# Antibody Fv variants against bacterial methionine–tRNA ligase

Target, bacterial methionine–tRNA ligase: MISIEDFLRVELRVAVIKHAEPHPNADKLLVLKIDAGDGNQERQIVAGIKNYYTPEELIGKQIVIVNNLAPSVIRGVESQGMLLAAKDAEKLAILTTEKNVQPGSGIQ

Starting Fv, with heavy (HC) and light (LC) chains each numbered sequentially: VH: EVQLVESGGGLVQPGGSLRLSCAASGFTLSFYYMNWVRQAPGKGLEWVGQIINIFGADTTHYAESVKGRFTISRDDSKNSLYLQMNSLKTEDTAVYYCARDTAGYTNIAYWGQGTTVTVSS VL: DIVMTQTPLSLSVTPGQPASISCKSSQSLLYSGGISYLNWVLQKPGQSPQRLIYEASNRDSGVPDRFSGSGSGTDFTLKISRVEAEDVGVYYCMQGSIRPTFGQGTKLEIK

Structure prediction before any mutation:
Amino acid sequence: MISIEDFLRVELRVAVIKHAEPHPNADKLLVLKIDAGDGNQERQIVAGIKNYYTPEELIGKQIVIVNNLAPSVIRGVESQGMLLAAKDAEKLAILTTEKNVQPGSGIQ
Amino acid sequence: EVQLVESGGGLVQPGGSLRLSCAASGFTLSFYYMNWVRQAPGKGLEWVGQIINIFGADTTHYAESVKGRFTISRDDSKNSLYLQMNSLKTEDTAVYYCARDTAGYTNIAYWGQGTTVTVSS
Amino acid sequence: DIVMTQTPLSLSVTPGQPASISCKSSQSLLYSGGISYLNWVLQKPGQSPQRLIYEASNRDSGVPDRFSGSGSGTDFTLKISRVEAEDVGVYYCMQGSIRPTFGQGTKLEIK
């Protein structure tokens, strides 16, 4: 069980996928460029969604990210956040907004 | 407390197979990058292979010397990591370690005690 | 693969004296944020390896402050300010940012 204070330490934001490409060093990963409301600064994240989504269908999609996740290097590629997805036995579905909102919008 | 306990080592003839197990406790194994690392008698450490975490779609990678013969898998219900070793060669003789990376980083922080594999006729 | 080269491969040190081990990588281990993903690992006689230093200079929990790591990019150093009998073993540098690779090891002995 966690407290509301624990939950509030996780910063969730809406971002928009601008570019997607296969990860050069891993066959199940995509490298995404996203707009997370950082002005003109695109952010890069790595996501294990290649078997479920083509790069082309991802462009323009609104996603939910953990914005304050510590930066990491995943198989040689830098990642500055993590998208959220729901997964069952057969499918993976990226969490998105029902209606479009501004990139960088908070989640409550 | 983080613990990694390897088992399944033994004596096997060239061409044979073994399956090593690594039982993890004190953490959820699927959130971490997990490695197998081996050490031949009197030699240094040699990386064998890796399975990355569920956020990286459980992607596996292998050293060239074992690619096609060794397979890493994970059973989340048992919090256990496995190394299936097929077509074993005498040069595969080593102590095999299960090792945990830090989540989101590629640095090996925790090592098991090792299990010994001997391949000889 | 990123090749990790250690020097020296063997050290014999009088107790109380300093020791220094060099590690060079064939590619930069420096990433954005100014962090170099280089680790130092000690394997004491008859034991499994244990991490000493991560991210080039951070001591792991329980590691004495006589151990210090330094360096960035491709050139790294592990220093022991005053060697004690318990420090004997083989020291490895390693990186894991793409495919984990280890240095050849440096055997530290007391004379």

None of these antibodies was made or assayed; all structures and binding effects are predictions.

## LC Y31N + LC S97Q

LC Tyr31 in CDR-L1 became asparagine, and LC Ser97 in CDR-L3 became glutamine. The starting Fv, the first template, had no reliable pose from which to read their contacts. The design was inferior by the score and was dropped. Its placement was also uncertain, leaving the loss unexplained.

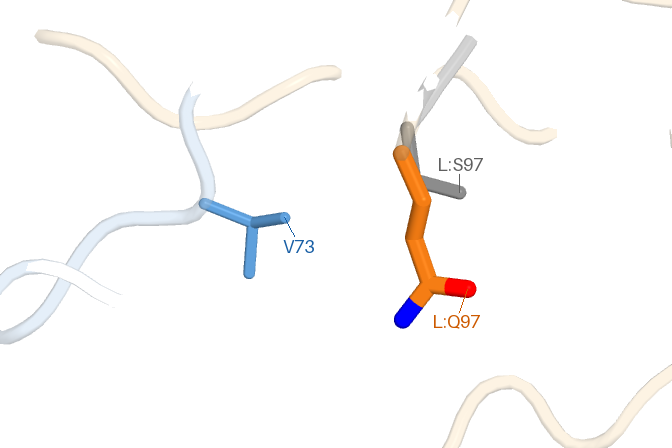
LC S97Q near target Val73, with the old side chain gray, the new one orange and the target blue. These views use one predicted model apiece and draw its polar contacts as dashes; the text goes by what most predictions agree on, which may be fewer bonds.

## LC Y31D + LC S97K

The same two residues, their contacts still unknown, became aspartate and lysine. The modelled interaction got weaker, so the starting Fv remained the template. Again, no dependable pose emerged to suggest why.

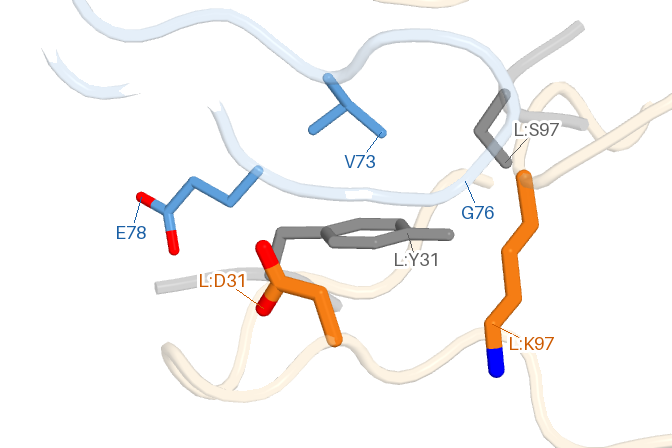
LC Y31D + LC S97K with target Val73, Gly76 and Glu78.

## HC G104N

Asparagine replaced HC Gly104 in CDR-H3, which had no assignable contacts. This design was superior by the score and became the template. The Fv now had a credible pose, with HC Asn104 against Ser72 on a target strand. The added side chain, or a less flexible backbone, may have helped settle the loop in this background.

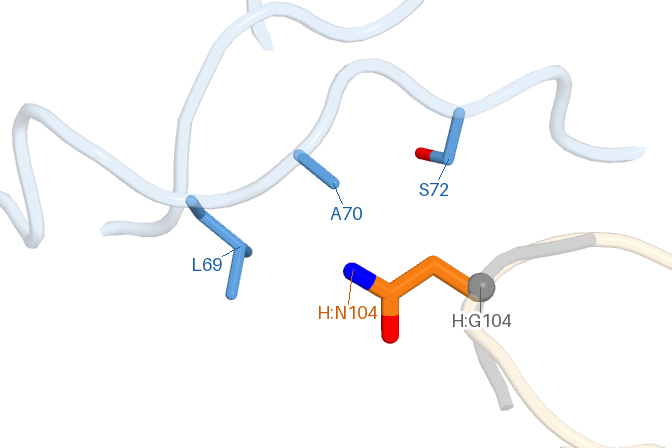
HC G104N with target Leu69, Ala70 and Ser72.

## HC G56L

HC Gly56 in CDR-H2, which only grazed target Leu29 and Gly48, became leucine. The modelled interaction got stronger, and the edit was kept. The leucine nestled against target Leu29, Val46 and Ile74. Covering this hydrophobic patch probably outweighed the loss of HC Ile52's contact with target Leu29 and HC Phe55's backbone hydrogen bond with target Gly48.

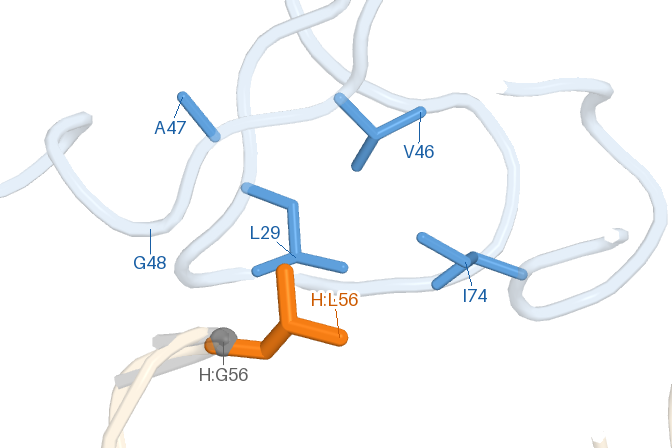
HC G56L among target Leu29, Val46, Gly48 and Ile74.

## HC N104W

HC Asn104, by now only brushing target Ala70, Ser72 and Val73, was changed to tryptophan. The score was essentially unchanged, and the template kept asparagine. Tryptophan lay against target Ser72 and hydrogen-bonded to it through its own backbone, but LC Ser97 lost a backbone bond with target Arg75. These changes may have cancelled out.

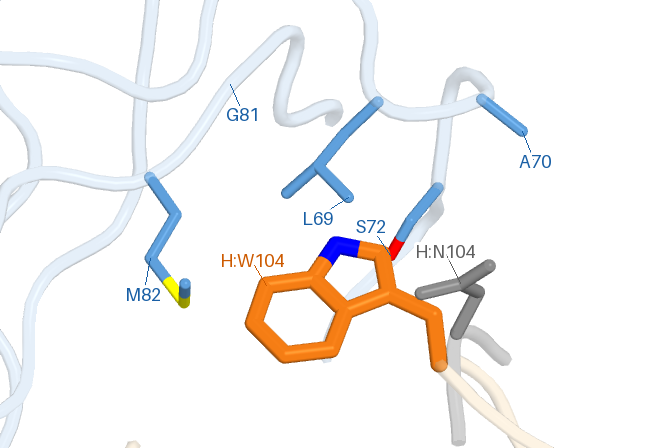
HC N104W with target Leu69, Ala70, Ser72 and Met82.

## HC A57G + HC N104R

HC Ala57 in CDR-H2, resting on target Lys28 and Gly48, became glycine, while the loosely engaged HC Asn104 became arginine. The pair proved inferior by the score and was set aside. Arginine reached target Ala70 and contacts formed elsewhere, but glycine hardly met alanine's former partners. Losing that methyl group was a plausible cost, though neither edit was tried alone.

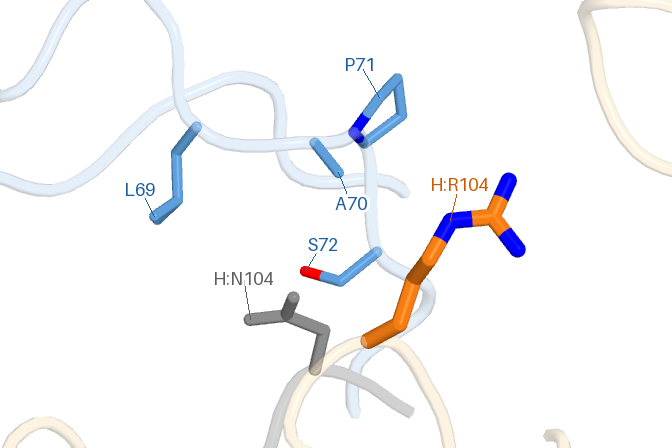
HC N104R with target Leu69, Ala70, Pro71 and Ser72.

## HC A57Y

Tyrosine replaced HC Ala57 beside target Lys28 and Gly48. This weakened the modelled interaction, and alanine stayed. The ring kept target Gly48 and extended to Lys87 and Leu92, but gave up Lys28, while HC Leu56 lost target Val46. Bulk here apparently disturbed the neighbouring hydrophobic fit.

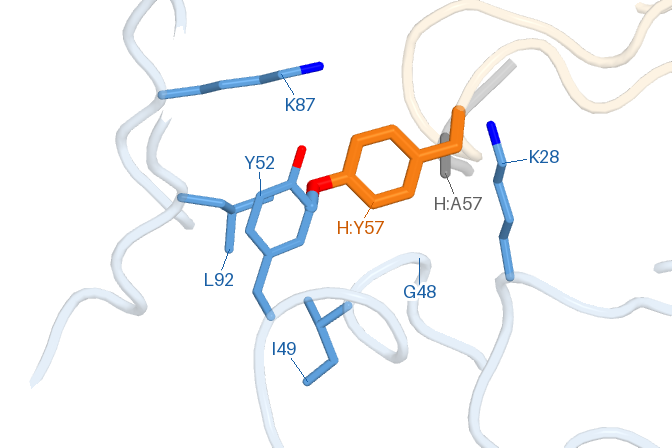
HC A57Y with target Lys28, Gly48, Lys87 and Leu92.

## LC S97V + LC R99Y

In CDR-L3, LC Ser97 became valine and LC Arg99 became tyrosine. The serine had shared backbone hydrogen bonds with target Arg75 and Gly76; the arginine had no lasting partner. By the score the design was superior, and both edits entered the template.

Valine kept only the bond to target Gly76, and tyrosine found no stable contact, but LC Ile98 between them now leaned on target Arg75. A β-branched residue may have shaped the loop, or removing a positive charge may have eased its approach to that arginine.

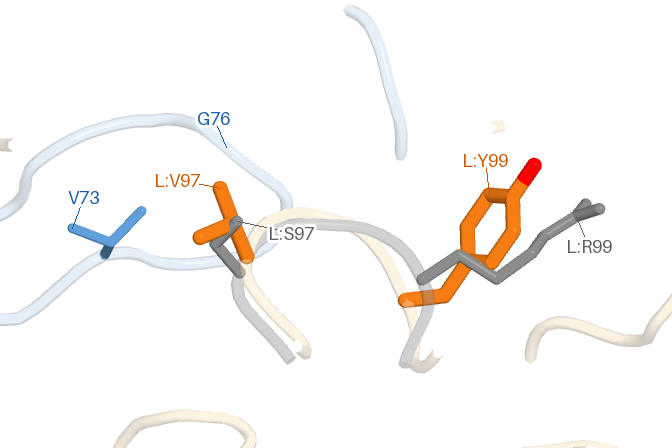
LC S97V + LC R99Y with target Val73 and Gly76.

## HC L56I + LC Y31R

HC Leu56, then covering target Leu29, Val46, Ala47 and Ile74, became isoleucine. LC Tyr31, lying on target Val73 and Glu78, became arginine. The modelled interaction got much weaker, and neither edit was kept.

Isoleucine gained a backbone bond with target Gly48 but lost Val46 and Ala47, and HC Ala57 slipped off target Gly48. Arginine retained only target Val73. Poorer packing at either site could have been responsible.

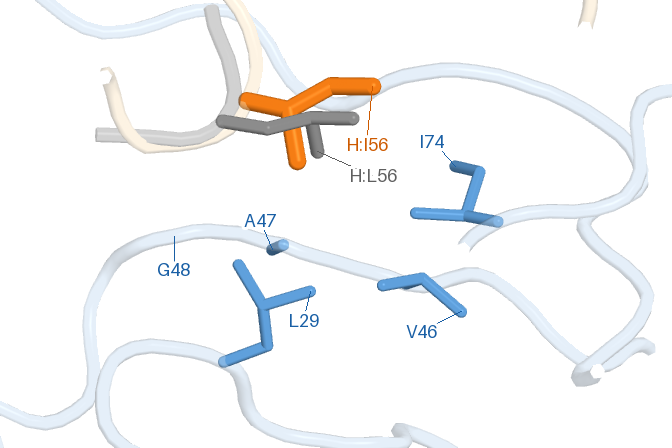
HC L56I with target Leu29, Val46, Ala47, Gly48 and Ile74.

## HC I52L + LC S32N

HC Ile52 in CDR-H2, just within reach of target Arg75, became leucine. LC Ser32 in CDR-L1, hydrogen-bonded to target Glu78 through both backbone and side chain, became asparagine. The result was far superior by the score and became the template.

Leucine packed against target Arg75. Asparagine kept the backbone bond to target Glu78, rested on Pro71 and Glu78, and bonded to the backbone of Ser72. Elsewhere, HC Asn104 and LC Tyr99 gained bonds to the target backbone at Ala70 and Asn25, respectively, and the tyrosine met target Arg75, although HC Leu56 lost target Ala47. Together, the altered branching and longer polar side chain seemed to seat several loops better.

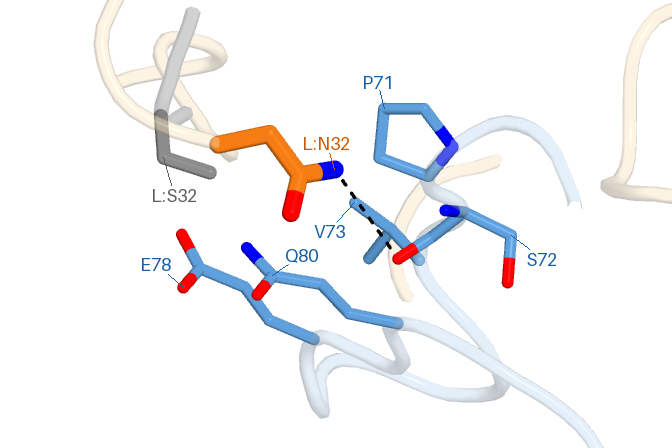
LC S32N with target Pro71, Ser72 and Glu78.

## LC Y31D + LC N32F

Aspartate replaced LC Tyr31 over target Val73 and Glu78, and phenylalanine replaced LC Asn32 against target Pro71, Ser72 and Glu78. The modelled interaction weakened sharply, so the template stood. Both new residues made only glancing contact, position 32 lost its hydrogen bonds, and CDR-H3 loosened at target Ala70 and Ser72. Target Glu78 may have repelled the aspartate, and a phenyl ring cannot replace an amide's hydrogen bonding.

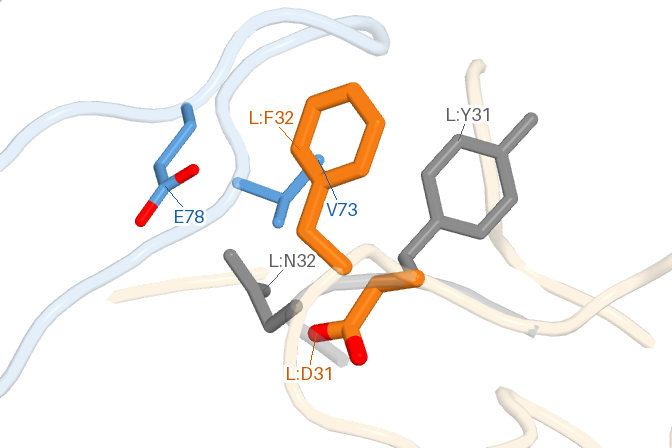
LC Y31D + LC N32F near target Val73 and Glu78, with the old binder overlaid on the new pose.

## LC Y99D

LC Tyr99, which touched target Arg75 and bonded to the backbone of target Asn25, became aspartate. The design came out about level with the template, and tyrosine was retained. Aspartate formed a salt bridge with target Arg75, and LC Ile98 gained contacts with target Arg75 and Gly76. These probably offset the loss of tyrosine's contacts and of HC Leu52's packing on the same arginine.

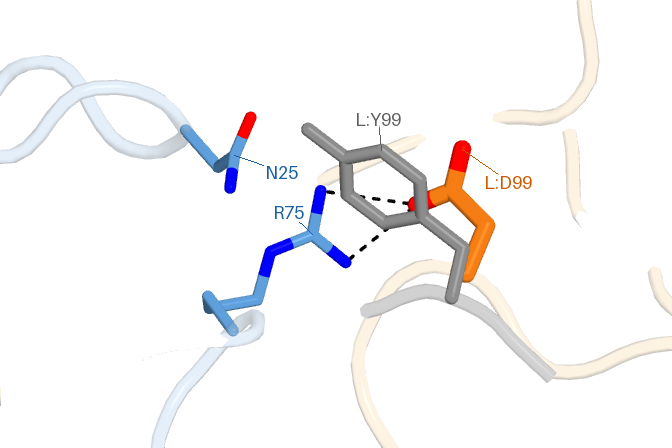
LC Y99D with target Asn25 and Arg75.

## HC N104G

HC Asn104, now hydrogen-bonded to target Ala70, Pro71 and Ser72, was returned to glycine. The modelled interaction held roughly steady, and the template was left alone. Glycine made a backbone bond with target Val73, while HC Tyr105 lost target Ser72. Asparagine's earlier advantage seemed to have faded once other loops supported the pose.

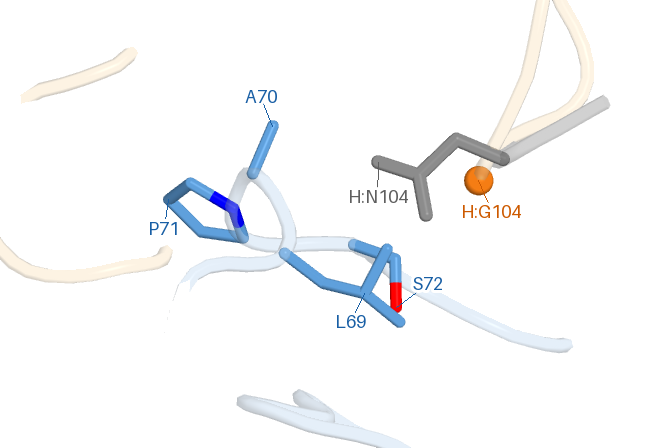
HC N104G with target Ala70, Pro71 and Ser72.

## HC T59E

HC Thr59 in CDR-H2, skimming target Arg75 and the loop from Ala26 to Leu29, became glutamate. Little changed in the score, and the edit was not adopted. Glutamate lay along target Ala26, Asp27 and Lys28 and bonded to the backbone of the last two. Repulsion from the nearby Asp27 carboxylate may have consumed that gain.

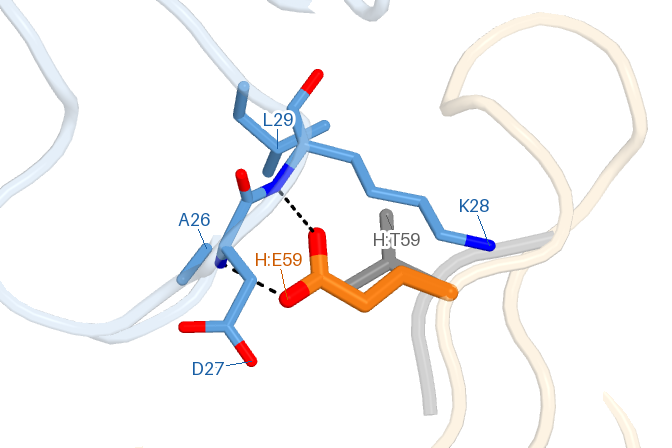
HC T59E with target Ala26, Asp27, Lys28 and Leu29.

## HC T59Y

The same lightly engaged HC Thr59 became tyrosine. This design was inferior by the score, so threonine remained. Tyrosine bonded to the backbone of target Asn25 and contacted Ala26, Lys28 and Arg75, while LC Ile98 gained a bond to that arginine. The added contacts did not explain the decline.

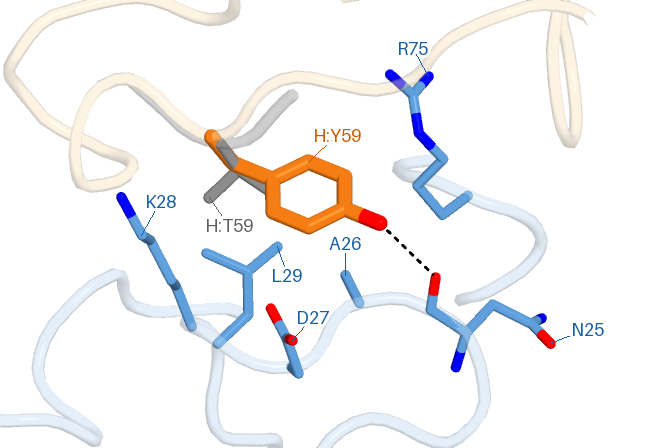
HC T59Y with target Asn25, Ala26, Lys28 and Arg75.

## HC Y33R + HC F55Q

HC Tyr33 in CDR-H1, at the edge of target Ile74, became arginine, and HC Phe55 in CDR-H2, against target Met82, became glutamine. The modelled interaction got far weaker, and both edits were discarded.

Glutamine kept target Met82 and added a backbone bond with Gly48. Arginine only grazed target Val73 and Arg75, and HC Asn104 lost its bond to target Ala70. Positive charge near target Arg75, or the removal of aromatic rings that supported the loops, may have caused the drop.

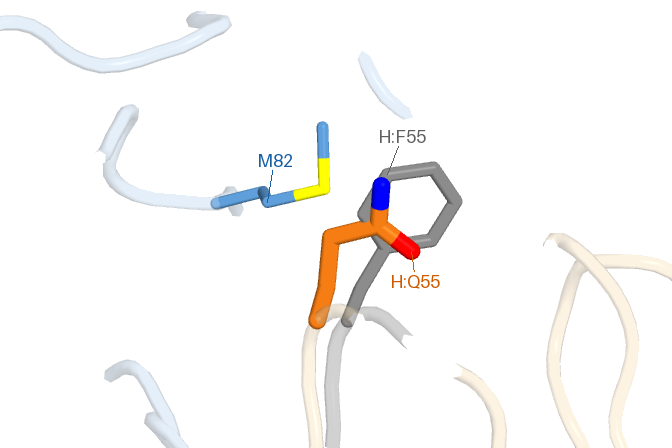
HC F55Q with target Met82.

## HC I52L + G56L + G104N with LC S32N + S97V + R99Y

The last template, carrying these edits, was the best design overall. It was far superior to the starting Fv by the score, and its interface was confidently predicted.

Final sequence: VH: EVQLVESGGGLVQPGGSLRLSCAASGFTLSFYYMNWVRQAPGKGLEWVGQILNIFLADTTHYAESVKGRFTISRDDSKNSLYLQMNSLKTEDTAVYYCARDTANYTNIAYWGQGTTVTVSS VL: DIVMTQTPLSLSVTPGQPASISCKSSQSLLYNGGISYLNWVLQKPGQSPQRLIYEASNRDSGVPDRFSGSGSGTDFTLKISRVEAEDVGVYYCMQGVIYPTFGQGTKLEIK

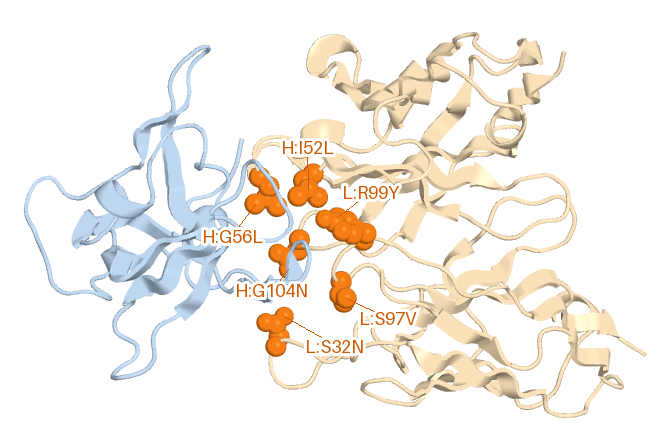
The final complex, with the target pale blue, the binder pale orange and side chains that differ from the start as orange spheres.

## What the predictions favored

In CDR-H2, the predictions favored closely fitted hydrophobic side chains. The clearest case was HC Leu56 on target Leu29, Val46 and Ile74, flanked by a small HC Ala57 on target Lys28 and Gly48 and an aromatic HC Phe55 on target Met82.

Target Arg75 was surrounded by HC Leu52, LC Ile98 and LC Tyr99, with a hydrogen bond from HC Gln50, while LC Val97 paired with the backbone of target Gly76. Tyrosine and aspartate served about equally at LC 99.

Along target Pro71 to Glu78, the preferred arrangement placed LC Tyr31 and LC Tyr37 on target Val73, HC Tyr105 on target Ser72, and a small amide at LC 32 within reach of the target backbone. Asparagine at HC 104 helped the starting Fv but was later dispensable.

The predictions disfavored tyrosine at HC 57 or HC 59, and glutamate beside target Asp27 brought no net gain. Every design replacing LC Tyr31 fared worse, though always alongside a second edit. The same caution applies to the case against HC Arg33, Gln55, Ile56, Gly57 and Arg104 and LC Phe32, each seen only in an inferior pair.